# Substitutions in a nanobody against the helicase DBP3

The target is the helicase ATP-binding domain of the ATP-dependent RNA helicase DBP3 from Ajellomyces capsulatus.

Target sequence: WPYLFAGRDVIGVAETGSGKTLAFGVPCIRKVLEINASHSSFRISAVIITPTRELAMQIHDQLVKFTPNGVGLACIYGGASKDDQRRALKKASVIVATPGRLKDFHSDESLNLKKVKYLVLDEADRMLDKGFEQDIKDIVSAMPSSRKRQTVMFTATWPISVRKLATTFMKEPVTV

Starting nanobody (the binder), numbered sequentially along its chain: EVQLVESGGGLVQAGGSLRLSCVASGITLEDELMAWYRQPPGNERDWVATILKKLIYYADSVKGRFTVSRDNAKNTLYLQMNSLEPEDTATYYCWDLDRLIWGQGTLVTVSS

The predicted pose of the binder on its target:
Amino acid sequence: WPYLFAGRDVIGVAETGSGKTLAFGVPCIRKVLEINASHSSFRISAVIITPTRELAMQIHDQLVKFTPNGVGLACIYGGASKDDQRRALKKASVIVATPGRLKDFHSDESLNLKKVKYLVLDEADRMLDKGFEQDIKDIVSAMPSSRKRQTVMFTATWPISVRKLATTFMKEPVTV
Amino acid sequence: EVQLVESGGGLVQAGGSLRLSCVASGITLEDELMAWYRQPPGNERDWVATILKKLIYYADSVKGRFTVSRDNAKNTLYLQMNSLEPEDTATYYCWDLDRLIWGQGTLVTVSS
């Protein structure tokens, strides 16, 4: 995926399980390593939002295999200990999350999204079908603008609601 | 056509040193996200170090003892291993994470 390495916003039209985790995961690791080298403090630099707890855990487990120990990964989802997840957030550079629990942590100020430089909206159509549209809007509005962030979206379908989400939060994306 | 070839492994006594090499062909290493991994006998593969341009990261178990370097003219990645311990016994692999390719590995055995 040459456009991801060039820093472009990208829309991937792909079905679930098509191997997309590595396609967005390696550029994520590269960008976070470069960001962490140029700053003296930990910051949440990358956020991957996905519709289910099972997908979030799967993505996290895959990324851990390729992520240096100096880059903190946190997996954030409902149905598990909030305190354990809050502890993981304190040293996190990368978050893999479901929208509801991520919104919850944002609302109680457990995390700071103002330095996010890489955003993945995984299975965007499915997240909207699950009713997460407002949660996603609230979360992404707390991040730097689309001009200061690289945004990647994966979706199997392209309904009006997904197109509006892309128009609102992405800058001149390339569809692949 | 793209290949990574590790070499420099062998038998060494505890406290000794070895230098591993990873020679690349079919790609240019200079800007690639490269890593060293190791697989101890009968165990899962462990991360050792990662290099991206001038950024180098080490696992806690090797920090201060191992040094990664790259020679762009020879298209070669190095792992200098000092103060070796028996726990460092493993097959060492060079990985290009951008391409998800790795070499055949080179065996390092550290005897007491």
């Amino acid at each position: 995926w040459p456009y991801l390495f060039a820093g472009r916003d990208v829309i991937g039209v792909a079905e679930t399980g098509s191997g997309k985790t590595l396609a967005f995961g390696v550029p994520c690791i590269r960008k976070v390593l470069e960001i962490n080298a140029s700053h003296s403090s930990f910051r949440i630099s990358a956020v991957i939002i996905t519709p289910t707890r099972e997908l979030a855990m799967q993505i996290h487990d895959q990324l851990v295999k390729f992520t240096p120990n100096g880059v903190g990964l946190a997996c954030i989802y409902g149905g598990a200990s909030k305190d354990d997840q809050r502890r993981a957030l304190k040293k996190a550079s990368v978050i893999v999350a479901t929208p509801g629990r991520l919104k919850d942590f944002h609302s109680d100020e457990s995390l700071n999204l103002k330095k996010v430089k890489y955003l993945v909206l995984d299975e965007a159509d499915r997240m909207l079908d699950k009713g997460f549209e407002q949660d996603i809007k609230d979360i992404v509005s707390a991040m730097p603008s689309s001009r200061k962030r690289q945004t990647v979206m994966f979706t199997a379908t392209w309904p009006i609601s997904v197109r509006k989400l892309a128009t609102t939060f992405m800058k001149e994306p390339v569809t692949v | 056509e793209v290949q990574l070839v590790e070499s420099g492994g062998g038998l060494v006594q505890a406290g000794g040193s070895l230098r591993l090499s990873c020679v690349a062909s079919g790609i240019t290493l200079e800007d690639e996200l490269m890593a060293w991994y190791r697989q101890p006998p009968g165990n899962e593969r462990d991360w050792v170090a990662t290099i991206l341009k001038k950024l180098i990261y080490y696992a806690d178990s090797v920090k201060g003892r191992f040094t990664v370097s790259r020679d762009n003219a020879k298209n070669t990645l190095y792992l200098q291993m000092n103060s070796l311990e028996p726990e460092d016994t493993a097959t060492y692999y060079c990985w290009d994470l951008d391409r998800l390719i790795w070499g055949q590995g080179t065996l390092v055995t550290v005897s007491s």

All structures and binding outcomes here come from computation, not experiment.

## Variant 1: W95I

Binder W95, in CDR3, rests against target F66. Will W95I let the binder engage the target more strongly than the reference, meaning the best design so far?

Prediction: Yes, more strongly. I95 makes no stable contact with the target, so the contacts do not explain the gain. The smaller side chain may let neighboring residues settle more comfortably. W95I is carried forward.

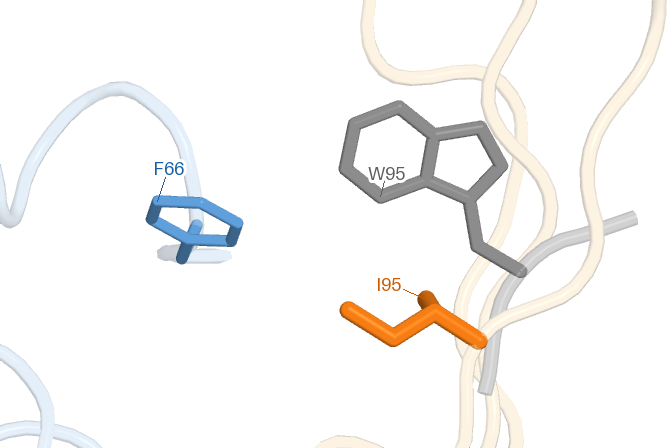
W95I near target F66, with the old side chain in gray, the new one in orange and the target in blue. These views use one predicted model apiece and draw its polar contacts as dashes; some don't hold up in repeat predictions, and the text doesn't count them.

## Variant 2: T50N/K53R

In the binder's CDR2, T50 lies against target P68, and K53 forms a salt bridge with target E34. What is the likely effect of T50N/K53R?

Prediction: Likely a large loss in binding. The complex cannot be modelled reliably, so the new contacts are unknown. A polar amide may suit the proline ring less well than threonine does, but this variant cannot separate the two substitutions. The reference stands.

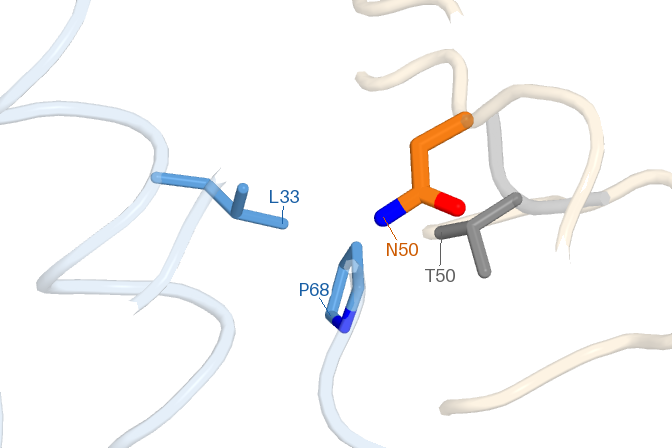
T50N with target L33 and P68.

## Variant 3: L52F/L55Q

Two CDR2 leucines face a target helix: binder L52 touches target R30 and E34, and binder L55 touches target A37. Is L52F/L55Q a gain-of-affinity pair?

Prediction: Yes, modelled affinity improves. F52 covers target R30, L33 and E34, while Q55 keeps the A37 contact and hydrogen-bonds to the backbone of target L33. Binder Y57 also reaches target G70, and the backbone of binder Y58 bonds to target N69. Broader packing and the added hydrogen bonds may both contribute. Both substitutions join the reference.

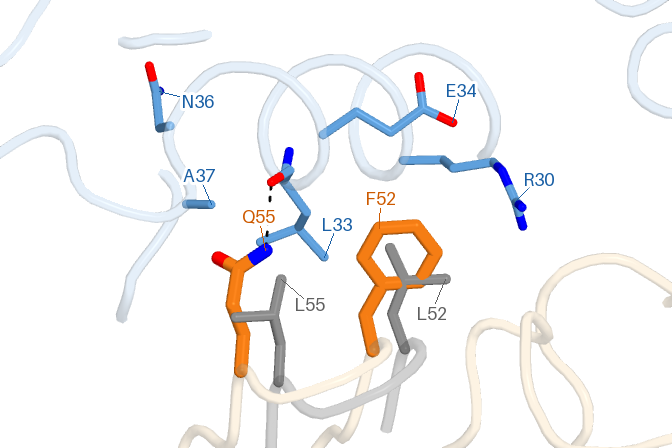
L52F/L55Q with target R30, L33, E34, N36 and A37.

## Variant 4: Y57F/D98G

Binder Y57, in CDR2, sits on target L33, P68 and G70. Binder D98, in CDR3, lies against target R30 and forms a salt bridge with it. Does Y57F/D98G gain or lose affinity compared with the reference?

Prediction: It is expected to lose affinity. F57 retains the tyrosine's contacts, but G98 only grazes target F5 and V26. The missing salt bridge is the likelier cause, and glycine may also loosen the loop, though the pair alone cannot establish this. Neither is kept.

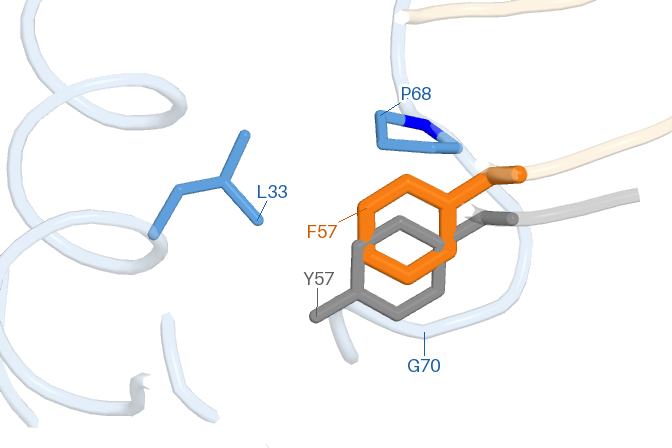
Y57F with target L33, P68 and G70.

## Variant 5: K53R

In the current reference, binder K53 in CDR2 has no lasting contact with the target. Can K53R on its own be regarded as beneficial for engagement?

Prediction: Yes, it is computed to be beneficial. R53 forms a salt bridge with target E34, and binder D31 gains one with target R30. R53 also comes near the positive charge of R30, but the favorable pairing apparently outweighs that repulsion. This suggests that T50N drove the loss in variant 2, although the surrounding sequence differs. K53R is carried forward.

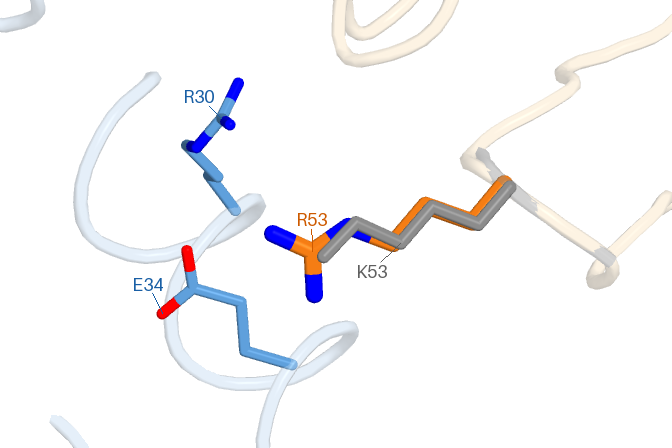
K53R with target R30 and E34.

## Variant 6: F52Y

Binder F52, in CDR2, spans target R30, L33 and E34. What binding outcome is expected for F52Y relative to the reference?

Prediction: Likely severely impaired. Y52 keeps that packing and adds hydrogen bonds to target R30 and E34. However, binder D31 loses its salt bridge to R30, and binder D98 no longer packs against it. The hydroxyl may disturb the arrangement around this arginine at a cost the new bonds cannot repay. F52 stays.

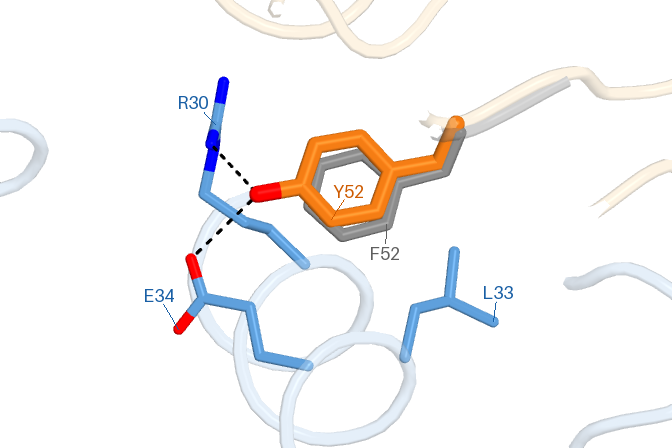
F52Y with target R30, L33 and E34.

## Variant 7: L33V

The binder's own L33, in CDR1, leans on target R30. Will L33V let the binder engage the target more strongly?

Prediction: No, less strongly. Binder V33 touches both R30 and L33 of the target, but the salt bridge from binder D31 to R30 disappears, as does the backbone bond from binder Y58 to target N69. The shorter, beta-branched valine may shift how the binder sits. Leucine is retained.

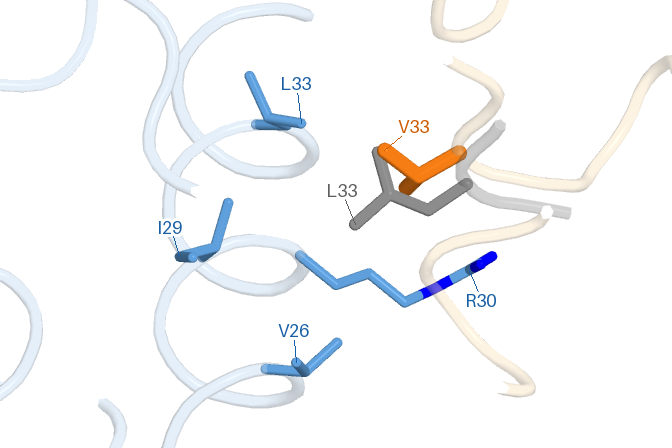
Binder L33V with target V26, I29, R30 and L33.

## Variant 8: Y57L

Binder Y57, in CDR2, reaches from target L33 on the helix to P68 and G70 in a target loop. What is the likely effect of Y57L?

Prediction: Likely a large loss in binding. L57 touches only P68, and binder D31 loses its salt bridge to target R30. Leucine probably lacks the broad, flat surface needed to cover helix and loop together. The reference is unchanged.

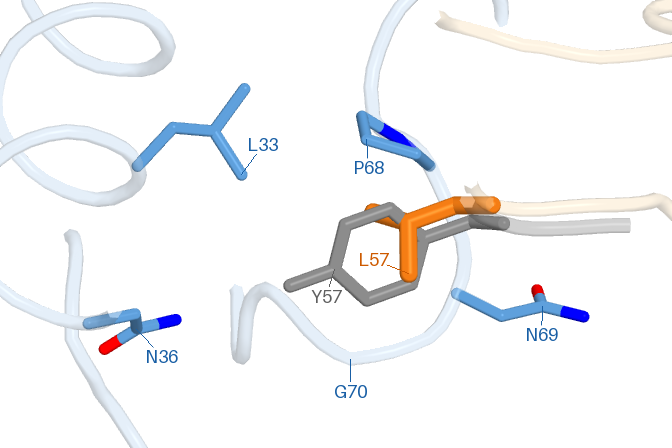
Y57L with target L33, N36, P68, N69 and G70.

## Variant 9: D98S

Binder D98, in CDR3, now contacts target Y3 as well as its salt-bridge partner, target R30. Is D98S a gain-of-affinity substitution?

Prediction: No, it sharply reduces modelled affinity. S98 touches only target F5. Serine is short and neutral, so the likely cost is the lost charge pairing with R30, in line with the glycine of variant 4. D98 stays.

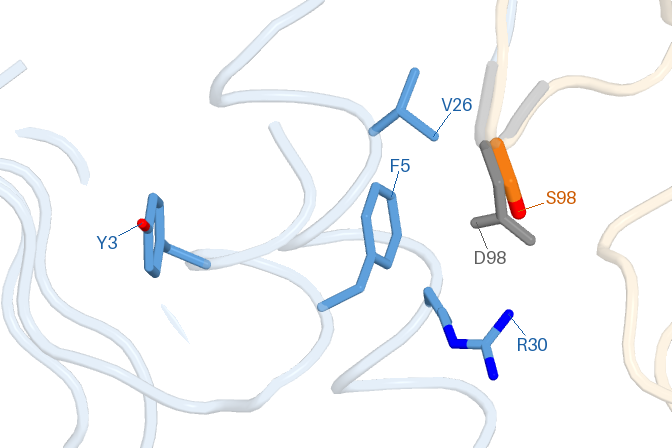
D98S with target Y3, F5, V26 and R30.

## Variant 10: F52L

Binder F52 lies across target R30, L33 and E34, and F52L restores the starting CDR2 residue. Does this variant gain or lose affinity compared with the reference?

Prediction: It is computed to lose affinity. L52 still meets target R30 and L33 but misses E34, and the salt bridge from binder D31 to R30 is lost. This isolates a contribution from phenylalanine, which seems to cover the helix better than leucine without bringing in tyrosine's hydroxyl. F52 is retained.

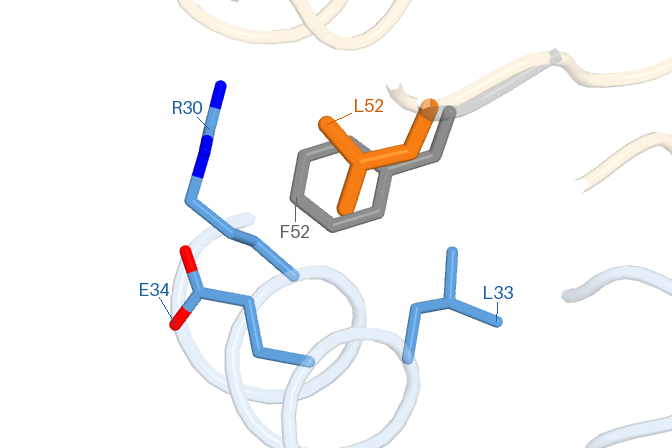
F52L with target R30, L33 and E34.

## Variant 11: D98T

Binder D98 rests against target Y3 and R30 and pairs with the arginine's charge. Can D98T be regarded as beneficial for engagement?

Prediction: No, it is expected to be highly detrimental. T98 contacts target F5 and hydrogen-bonds to R30. A neutral hydroxyl can therefore reach the arginine, but it appears to be a poor replacement for a carboxylate. The substitution is dropped.

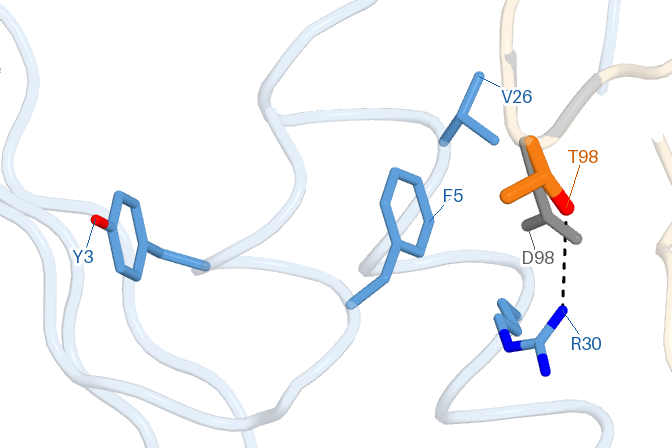
D98T with target Y3, F5, V26 and R30.

## Variant 12: D31S

Binder D31, in CDR1, holds target R30 through a backbone hydrogen bond and a salt bridge. What binding outcome is expected for D31S?

Prediction: Likely comparable to the reference. S31 keeps the backbone bond and gives up the salt bridge. That bridge thus seems to add little, and its disappearance in earlier variants is unlikely to explain their losses by itself. The reference keeps D31.

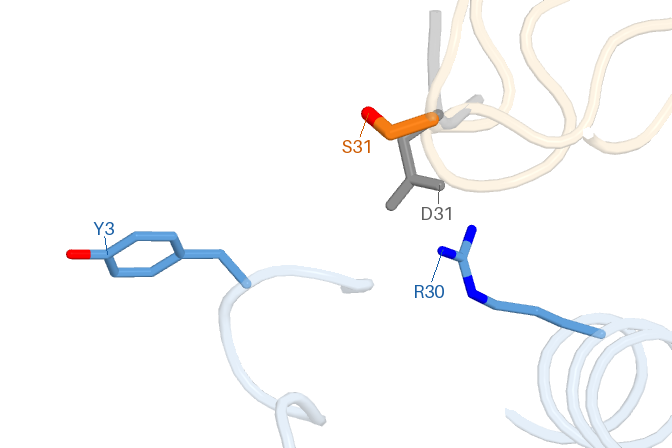
D31S with target Y3 and R30.

## Variant 13: Y58S

Binder Y58, in CDR2, hydrogen-bonds through its backbone to target N69. Will Y58S let the binder engage the target more strongly?

Prediction: No, about as strongly. S58 makes the same bond. Because the main chain supplies this contact, the side chain probably matters little to it. Y58 remains in the reference.

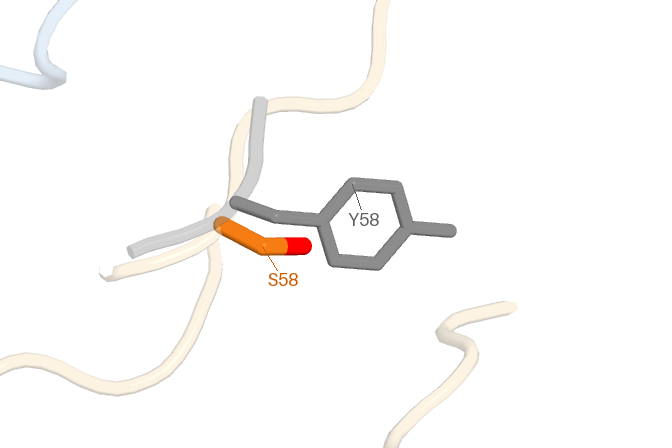
Y58S, with no target residue near enough to be drawn.

## Variant 14: Y57F

Binder Y57 covers target L33, P68 and G70. What is the likely effect of Y57F alone?

Prediction: Likely no real change in binding. F57 preserves these contacts, though binder D31 loses its salt bridge to target R30. Together with Y57L, this suggests that the aromatic ring matters and the hydroxyl is dispensable. It also points to D98G as the source of the loss in variant 4. Y57 stays.

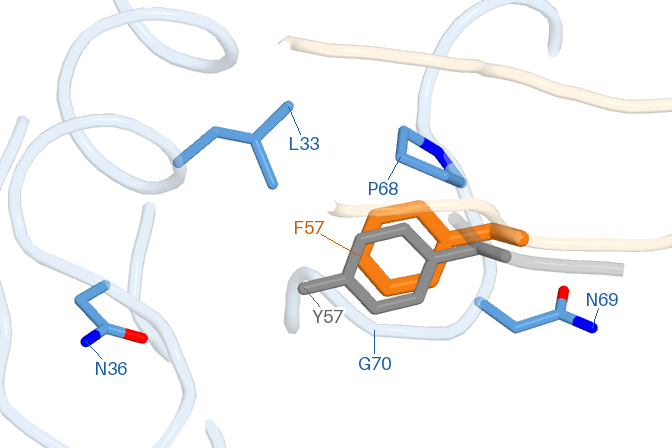
Y57F with target L33, N36, P68, N69 and G70.

## Variant 15: D98E

Binder D98 touches target Y3 and is salt-bridged to target R30. Is D98E, which lengthens the acid by one carbon, a gain-of-affinity substitution?

Prediction: No, it reduces modelled affinity. E98 keeps the packing and salt bridge with R30 but touches target F5 in place of Y3. Binder L100 gains contact with target W1, while binder L33 parts from R30 and binder W102 from target F66. The extra length probably displaces nearby residues, so charge alone seems insufficient. The reference stands.

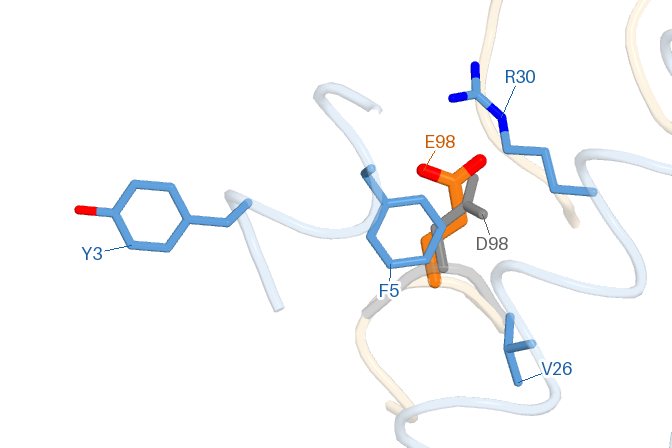
D98E with target Y3, F5, V26 and R30.

## Variant 16: L97F

Binder L97, in CDR3, sits against target F66. Does L97F gain or lose affinity compared with the reference?

Prediction: It is expected to lose a great deal of affinity. F97 reaches target V26 as well as F66, and binder L100 picks up target W1. Yet binder D98 stops packing against target R30, and binder W102 loses F66. The bulkier ring may wedge its neighbors away from the surface. L97 is retained.

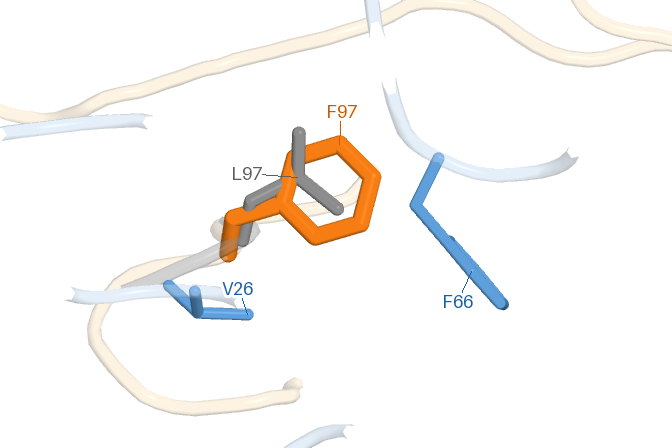
L97F with target V26 and F66.

## The best design

The best design is variant 5, which carries L52F/K53R/L55Q/W95I. It is predicted to bind far better than the starting nanobody, and its interface is modelled with confidence.

Final sequence: EVQLVESGGGLVQAGGSLRLSCVASGITLEDELMAWYRQPPGNERDWVATIFRKQIYYADSVKGRFTVSRDNAKNTLYLQMNSLEPEDTATYYCIDLDRLIWGQGTLVTVSS

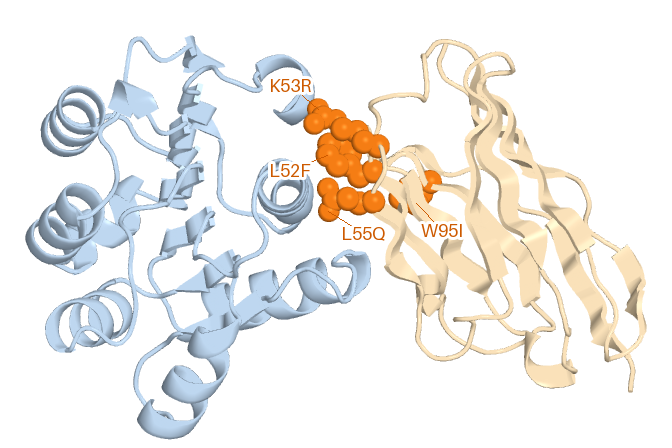
The final complex, with the target in pale blue, the binder in pale orange and the side chains that differ from the start as orange spheres.

## What this target wants from a binder

The predictions favor a binder that covers the target helix bearing R30, L33 and E34, together with target F66 and the loop from P68 to G70.

Among the binder's charged residues, they favor aspartate at 98, with the charge and length to suit target R30, and arginine at 53 to pair with target E34. For packing, they favor phenylalanine at binder position 52, tyrosine or phenylalanine at 57, and leucine at 33 and 97. Isoleucine is preferred to tryptophan at 95, for reasons the contacts leave open. Binder Q55 bonds to the target backbone, though its own contribution is untested. Binder positions 31 and 58 make backbone bonds and tolerate serine.

Binder Y37 and W102 also meet target F66, binder W47 and T50 meet target P68, binder E32 bonds to target Y3, and binder L100 touches target L22. None of these is varied alone.

The predictions argue against a neutral or longer side chain at binder position 98, tyrosine or leucine at 52, leucine at 57, valine at 33, phenylalanine at 97 and, less certainly, asparagine at 50. Several of these add contacts and still fare worse, so the predictions favor preserving the fit around target R30 and F66 over adding contacts at its expense.